Target, an acyl carrier protein from the PVC group: MNEEAFFALAAQVFDVPRETLTRETAYASIPQWDSVNHLRLVMEAEAAFGVHYPLARIPRLKTLADFLNP

Starting antibody Fv: VH: EVQLVQSGAEVKKPGESLKISCRGSGYSSIRYMIGWVRQMPGKGLEWMGIIVLYDGFARYSPSFQGQVTISADKSINTAYLQWSSLKASDTAMYYCARYVYRRGPGRGSVMYWGQGTLVTVSS VL: DIQMTQSPSSLSASVGDRVTITCRASQSVLNYLNWYQQKPGKTPKLLIYAASSLESGVPSRFSGSGSGTDFTLTISSLQPEDFATYYCQQLGRGFPISFGQGTKVEIK

The predicted pose of the binder on its target:
Amino acid sequence: MNEEAFFALAAQVFDVPRETLTRETAYASIPQWDSVNHLRLVMEAEAAFGVHYPLARIPRLKTLADFLNP
Amino acid sequence: EVQLVQSGAEVKKPGESLKISCRGSGYSSIRYMIGWVRQMPGKGLEWMGIIVLYDGFARYSPSFQGQVTISADKSINTAYLQWSSLKASDTAMYYCARYVYRRGPGRGSVMYWGQGTLVTVSS
Amino acid sequence: DIQMTQSPSSLSASVGDRVTITCRASQSVLNYLNWYQQKPGKTPKLLIYAASSLESGVPSRFSGSGSGTDFTLTISSLQPEDFATYYCQQLGRGFPISFGQGTKVEIK
Repeated sequence: MNEEAFFALAAQVFDVPRETLTRETAYASIPQWDSVNHLRLVMEAEAAFGVHYPLARIPRLKTLADFLNP
Repeated sequence: EVQLVQSGAEVKKPGESLKISCRGSGYSSIRYMIGWVRQMPGKGLEWMGIIVLYDGFARYSPSFQGQVTISADKSINTAYLQWSSLKASDTAMYYCARYVYRRGPGRGSVMYWGQGTLVTVSS
Repeated sequence: DIQMTQSPSSLSASVGDRVTITCRASQSVLNYLNWYQQKPGKTPKLLIYAASSLESGVPSRFSGSGSGTDFTLTISSLQPEDFATYYCQQLGRGFPISFGQGTKVEIK
């Protein structure tokens, strides 16, 4: 999956500037990243990049970098 | 082909509690967020909040925060909307809706709606 | 929060007329705008998603256009079954979701 395209998507989902996000940005480290936006990011990434995150994997996606390895 | 089935109409008095339900069929293998929408008689659609069935996390519209409780039982694919003390102004139709993210041209989320639960609160 | 303003609030039209309903967002929602139809006593039904994409099973006389803040739903030739209230909905800025106040279409 294209990393910059993914980070652009994440910035849109969180409604934050792209430059505030890094590979190390973690779940709940910003107020915009809660469970609702977490699941939204999973679903939008699956739709945009044709990837799949198994249900058991979803709570284990802790950083933005984790999404890059579905 | 996901269907949401809501609990039946309710007639209540002010001060009573109420919990209405929204049960999904055919989505046990699909991740869902369920939203609740109020429609007062003769009025438009008002978004109340959303819940992630997997972990029970709910987010509320500012207008409804503290006014209702949204909860879930993921084991039966069911979301709930609950009042601890009903008011006459709670008289409305209440819809649940499932959010689905579409692929291909025009990606975005859409809502697929349950049939509604009419709640009437009168003395 | 993003406010959605629909125009007009209501209209009357004859069968066969071209009907145009507009929706304005207080901030850009990109193309993340949906249109729903609600007939009296019935559940809202999705017509258009992503501003211009027609939902499966919706007649081709319905179309949507626009992006950013200004959006239009068009019924090219109004039919008796199109008597309903129409709502726009934004999801472009995530949550909270916003609905327009609705446009009631009455057939003369």

The site centres on the helical stretch from Ser35 to Ala48, where hydrophobic Val36, Leu39 and Met43 lie among charged side chains. Antibody residues are marked HC (heavy chain) or LC (light chain) and numbered sequentially along each chain; unmarked residues are the target's. All structures and binding effects are computed and await experimental testing. Each variant is compared with the template, the best design so far.

## Variant 1

HC arginine 31 to lysine accompanies HC phenylalanine 57 to valine. The arginine pairs with Glu46, hydrogen-bonds to the Tyr53 backbone and touches Leu55 and Ile58; the phenylalanine covers Asp34, Ser35 and Val36. Together they are predicted to be neutral, and the template stands. Lysine loses only the hydrogen bond, while valine reaches only Ser35, suggesting that the lost contacts are dispensable.

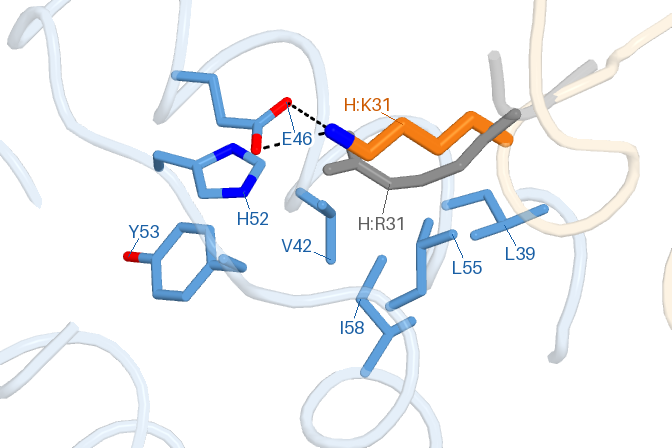
HC arginine 31 to lysine near Glu46 and Tyr53, with the old side chain gray, the new orange and target residues blue. Each close-up shows one of several predicted models, with close polar atoms joined by dashes; the text goes by what most predictions agree on, which may be fewer bonds.

## Variant 2

HC isoleucine 50 to tyrosine and LC phenylalanine 95 to asparagine alter two neighbours of Val36. The variant scores below the template. No reliable complex emerges; crowding by tyrosine or lost hydrophobic cover could be responsible.

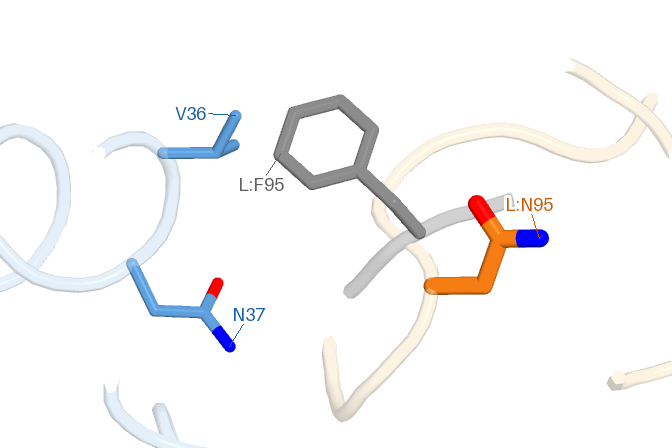
LC phenylalanine 95 to asparagine, with Val36 and Asn37.

## Variant 3

LC leucine 30 to arginine replaces a CDR-L1 residue that only grazes Gln12. The substitution is predicted to strengthen binding and enters the template. Arginine lies against Gln12 and hydrogen-bonds to it, its length and polar tip apparently suiting the amide.

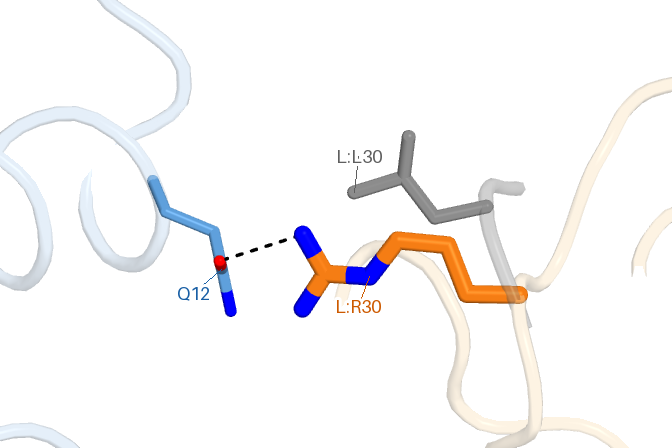
LC leucine 30 to arginine beside Gln12.

## Variant 4

HC phenylalanine 57 to leucine, over Asp34 to Val36, joins HC tyrosine 101 to phenylalanine, against Met43 and Glu44. The pair is predicted to weaken binding. HC Phe101 adds contact with Arg40, but leucine touches only Ser35 and HC Met33 leaves Val36. Thinner cover of Val36 may contribute.

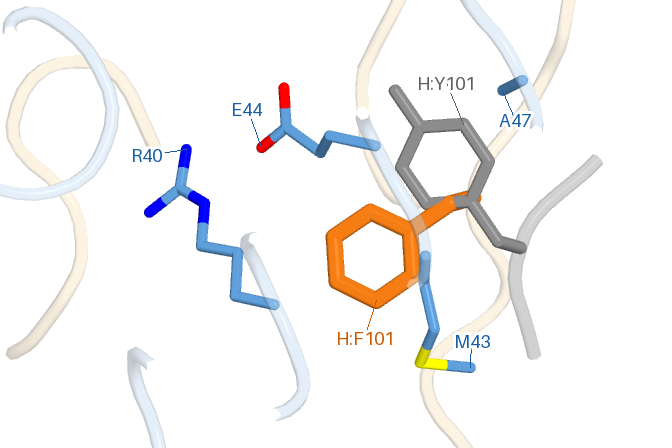
HC tyrosine 101 to phenylalanine among Arg40, Met43 and Glu44.

## Variant 5

HC arginine 59 to glycine removes a side chain that pairs with Asp34 and touches Val36; LC glycine 94 to leucine adds one at the fringe of Arg40. The variant scores far below the template, with an uncertain binding mode. The missing salt bridge and the added bulk are both plausible causes.

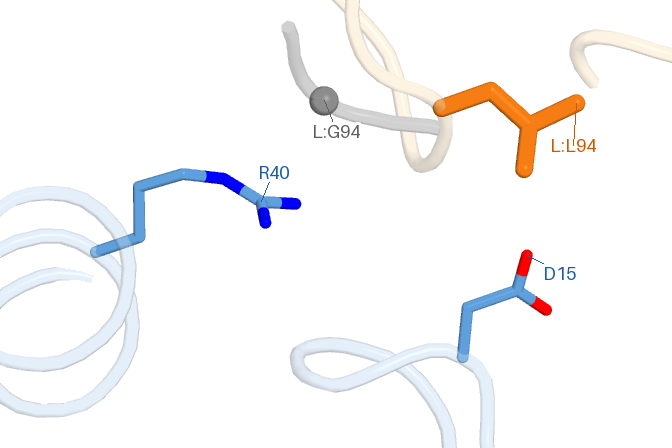
LC glycine 94 to leucine near Asp15 and Arg40, overlaid on the earlier pose.

## Variant 6

HC arginine 31 to glycine alters the partner of Glu46, Leu55 and Ile58, and HC phenylalanine 57 to proline the cover of Asp34 to Val36. Binding is predicted to be severely impaired, and the placement is unreliable. Glycine cannot form the salt bridge, while proline may distort CDR-H2.

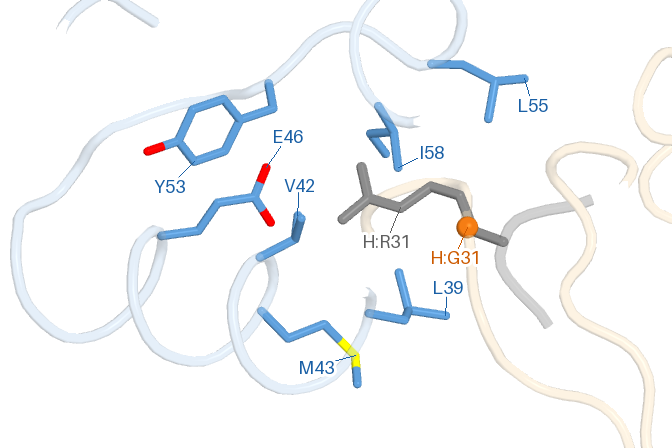
HC arginine 31 to glycine, with Glu46, Leu55 and Ile58.

## Variant 7

HC phenylalanine 57 to histidine changes only the ring over Asp34 to Val36. It scores level with the template and is not retained. Histidine hydrogen-bonds to Asp34, and HC Ile30 gains contact with Pro59, perhaps offsetting the lost packing.

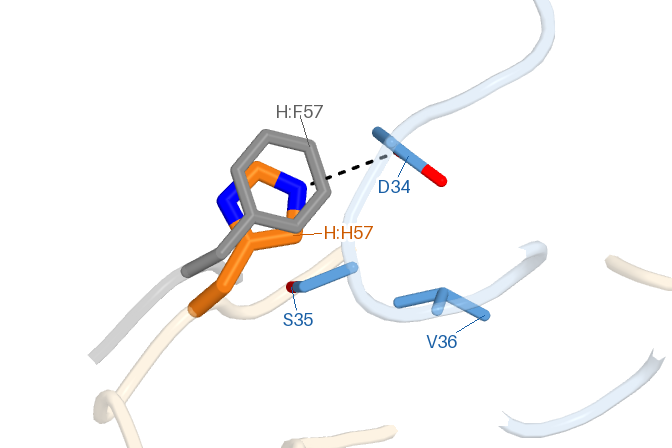
HC phenylalanine 57 to histidine, with Asp34, Ser35 and Val36.

## Variant 8

HC phenylalanine 57 to methionine and HC tyrosine 101 to leucine replace the rings against Asp34 to Val36 and against Met43 and Glu44, respectively. They are predicted to be strongly deleterious. Methionine keeps Asp34 and Ser35, and leucine adds Ala47. Light-chain contacts rearrange, with LC Arg30 approaching the like-charged Arg40. That repulsion, or the missing ring at HC 101, may explain the loss.

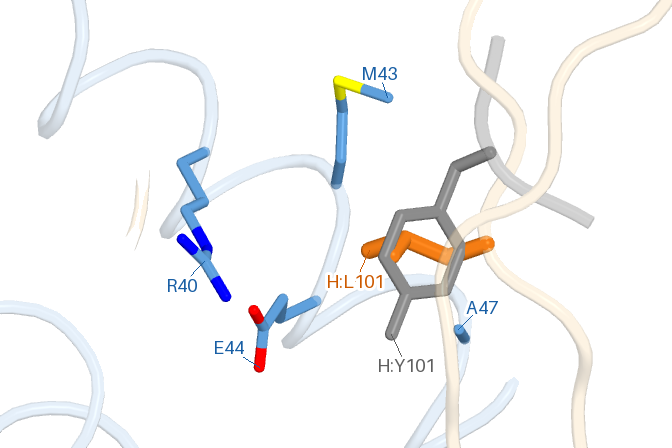
HC tyrosine 101 to leucine among Met43, Glu44 and Ala47.

## Variant 9

HC isoleucine 50 to glycine, now at the margin of Val36, is combined with HC tyrosine 101 to asparagine, against Met43 and Glu44. This variant falls far below the template in score and has no dependable pose. Both substitutions remove hydrophobic surface, a likely cost.

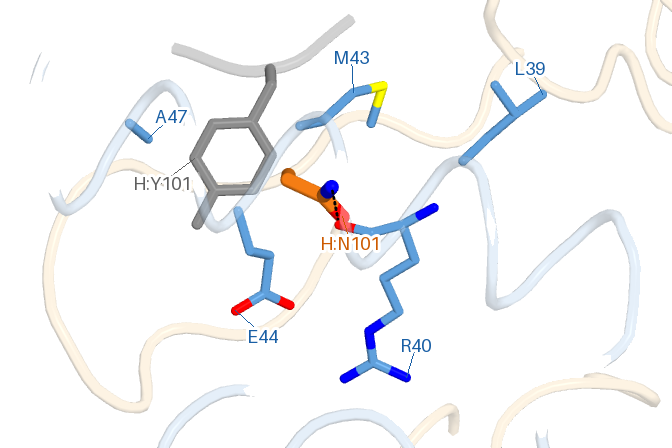
HC tyrosine 101 to asparagine near Met43 and Glu44.

## Variant 10

HC phenylalanine 57 to valine, over Asp34 to Val36, comes with LC arginine 30 to glycine, at the Gln12 hydrogen bond. The combination is predicted to impair binding. Valine just reaches Ser35 and glycine makes no lasting contact, although hydrogen bonds to Arg40 and Glu44 appear elsewhere. Since valine was tolerated in variant 1, losing the arginine is the likelier cause.

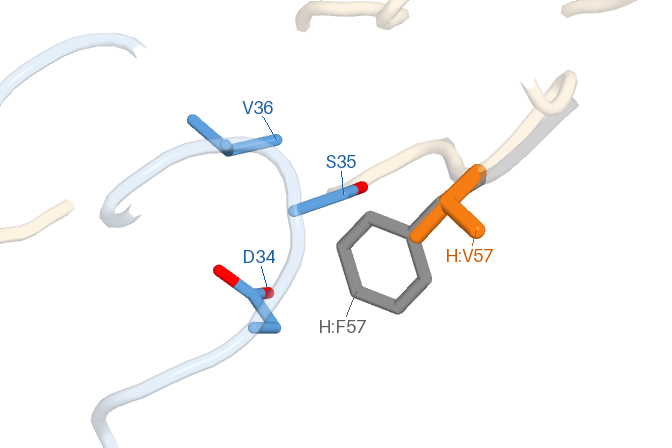
HC phenylalanine 57 to valine, with Asp34, Ser35 and Val36.

## Variant 11

HC phenylalanine 57 to leucine again alters the cover of Asp34 to Val36, now with HC tyrosine 101 to arginine at Met43 and Glu44. Predicted binding weakens sharply, and the docking is uncertain. Despite the nearby glutamate, a positive charge may fit poorly between Met43 and Arg40.

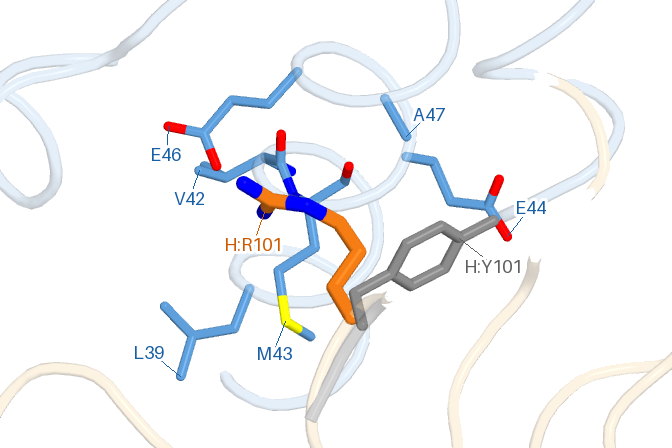
HC tyrosine 101 to arginine near Met43 and Glu44, overlaid on the earlier pose.

## Variant 12

HC arginine 31 to tryptophan replaces the partner of Glu46, and HC valine 52 to phenylalanine enlarges a residue against Ser35, Val36 and Leu39. The pair is predicted to be highly deleterious. No convincing complex forms, possibly because the salt bridge disappears and the rings crowd the helix.

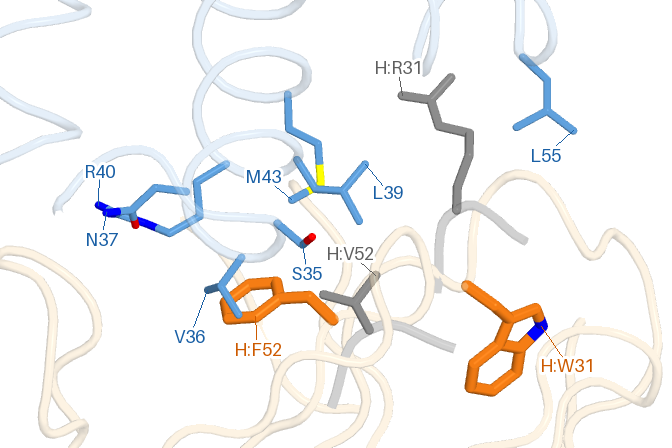
HC arginine 31 to tryptophan and HC valine 52 to phenylalanine near Val36, Leu39 and Leu55, overlaid on the earlier pose.

## Variant 13

HC valine 52 to leucine, against Ser35, Val36 and Leu39, accompanies LC arginine 93 to glutamate, at a salt bridge with Asp15. The variant scores far below the template. The antibody docks differently, with leucine against Met43 and Glu44 and glutamate meeting Tyr27, Ser35 and Lys62. Repulsion from Asp15 or crowding at HC 52 could disfavor the original pose.

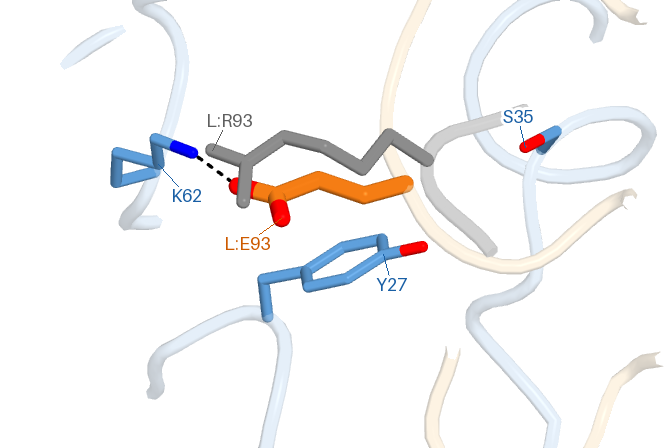
LC arginine 93 to glutamate with Tyr27, Ser35 and Lys62, the old binder overlaid on the new pose.

## Variant 14

HC aspartate 55 to tryptophan and HC arginine 59 to asparagine replace the hydrogen-bond partner of Ser35 and the salt-bridge partner of Asp34. They are predicted to impair binding greatly, leaving the pose unresolved. CDR-H2 probably needs at least one of these polar anchors.

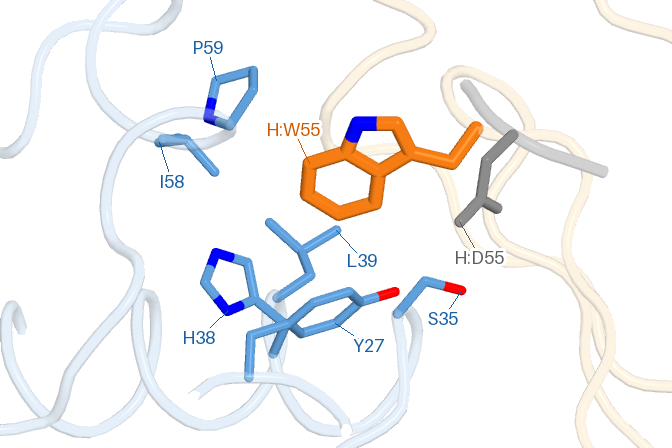
HC aspartate 55 to tryptophan near Ser35, Leu39 and Pro59.

## Variant 15

HC tyrosine 101 to phenylalanine, against Met43 and Glu44, is paired with LC leucine 91 to aspartate, where no stable contact exists. The pair is predicted to improve binding and becomes the template. Phenylalanine adds contact with Arg40, which aspartate engages through a salt bridge and a backbone hydrogen bond. The HC Gly104 and Ala47 backbones also hydrogen-bond. The new charge pair is a plausible cause, although neither substitution is tested alone.

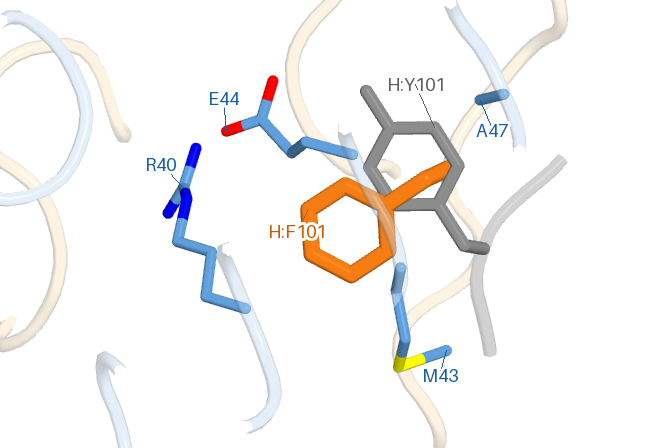
HC tyrosine 101 to phenylalanine among Arg40, Met43, Glu44 and Ala47.

## Variant 16

HC arginine 31 to tyrosine changes the residue holding Glu46, Tyr53, Leu55 and Ile58, while HC proline 105 to glycine changes one that brushes Ala48. The result scores below the template. The pose shifts: tyrosine meets Leu39 and Val42, the glycine backbone bonds to Arg40, and HC Val52 leaves Val36 and Leu39. Losing the Glu46 anchor or loosening CDR-H3 may permit this slippage.

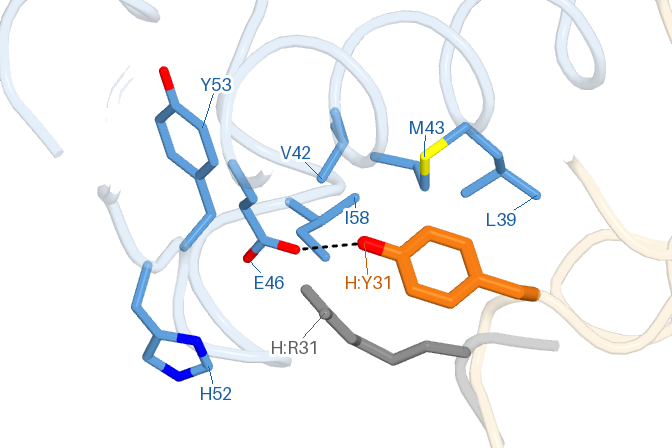
HC arginine 31 to tyrosine near Leu39, Val42 and Glu46.

## Variant 17

HC phenylalanine 57 to histidine, over Asp34 to Val36, joins LC proline 96 to arginine, at a position without persistent contact. The pair is predicted to be beneficial and is retained. Histidine hydrogen-bonds to Asp34 and touches Ser35, while arginine joins LC Arg93 in pairing with Asp15. Histidine alone was neutral in an earlier template, so the added salt bridge probably accounts for the gain.

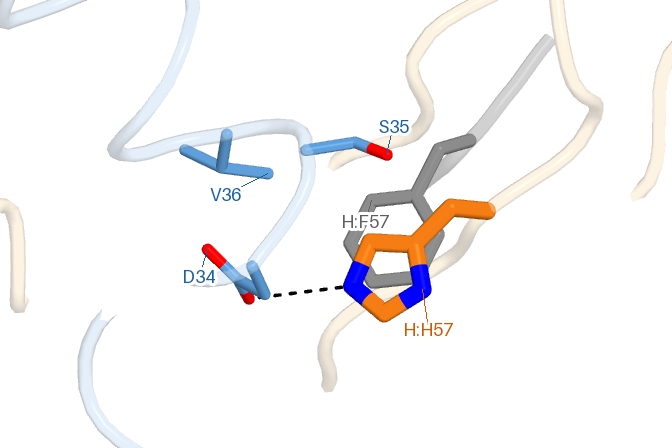
HC phenylalanine 57 to histidine beside Asp34, Ser35 and Val36.

## The final design

Variant 17 is the best overall and scores far above the start, with a confidently modelled interface. It carries HC His57 and Phe101 and LC Arg30, Asp91 and Arg96.

Final sequence: VH: EVQLVQSGAEVKKPGESLKISCRGSGYSSIRYMIGWVRQMPGKGLEWMGIIVLYDGHARYSPSFQGQVTISADKSINTAYLQWSSLKASDTAMYYCARYVFRRGPGRGSVMYWGQGTLVTVSS VL: DIQMTQSPSSLSASVGDRVTITCRASQSVRNYLNWYQQKPGKTPKLLIYAASSLESGVPSRFSGSGSGTDFTLTISSLQPEDFATYYCQQDGRGFRISFGQGTKVEIK

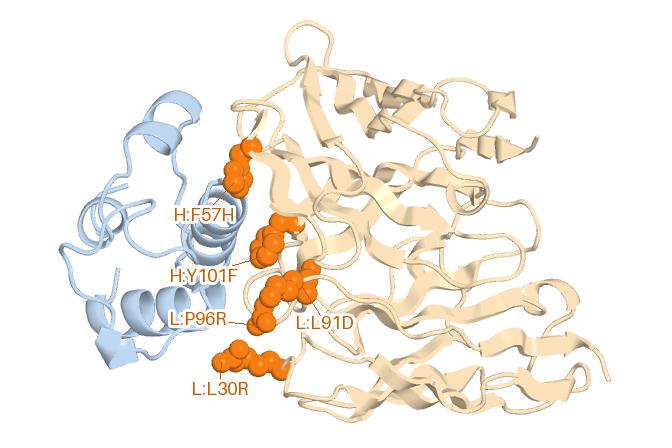
The final complex, with the target pale blue, the binder pale orange and substituted side chains as orange spheres.

The predictions favor a hydrophobic centre ringed by complementary charges. HC Met33, Ile50 and Val52 and LC Phe95 cover Val36, with HC Met33 and Val52 also reaching Leu39, and an aromatic ring at HC 101 suits Met43. Around them, positive side chains are favored at HC 31 for Glu46, HC 59 for Asp34, and LC 93 and 96 for Asp15, while HC Arg107 pairs with Glu44. Aspartate suits LC 91 opposite Arg40 and HC 55 opposite Ser35, and arginine suits LC 30 beside Gln12. HC 57 accepts either phenylalanine or histidine.

The predictions disfavor removing or reversing these charges, enlarging HC 52, stripping hydrophobic cover from Val36 and losing the ring at HC 101, although these cautions rest on paired substitutions whose individual effects remain uncertain.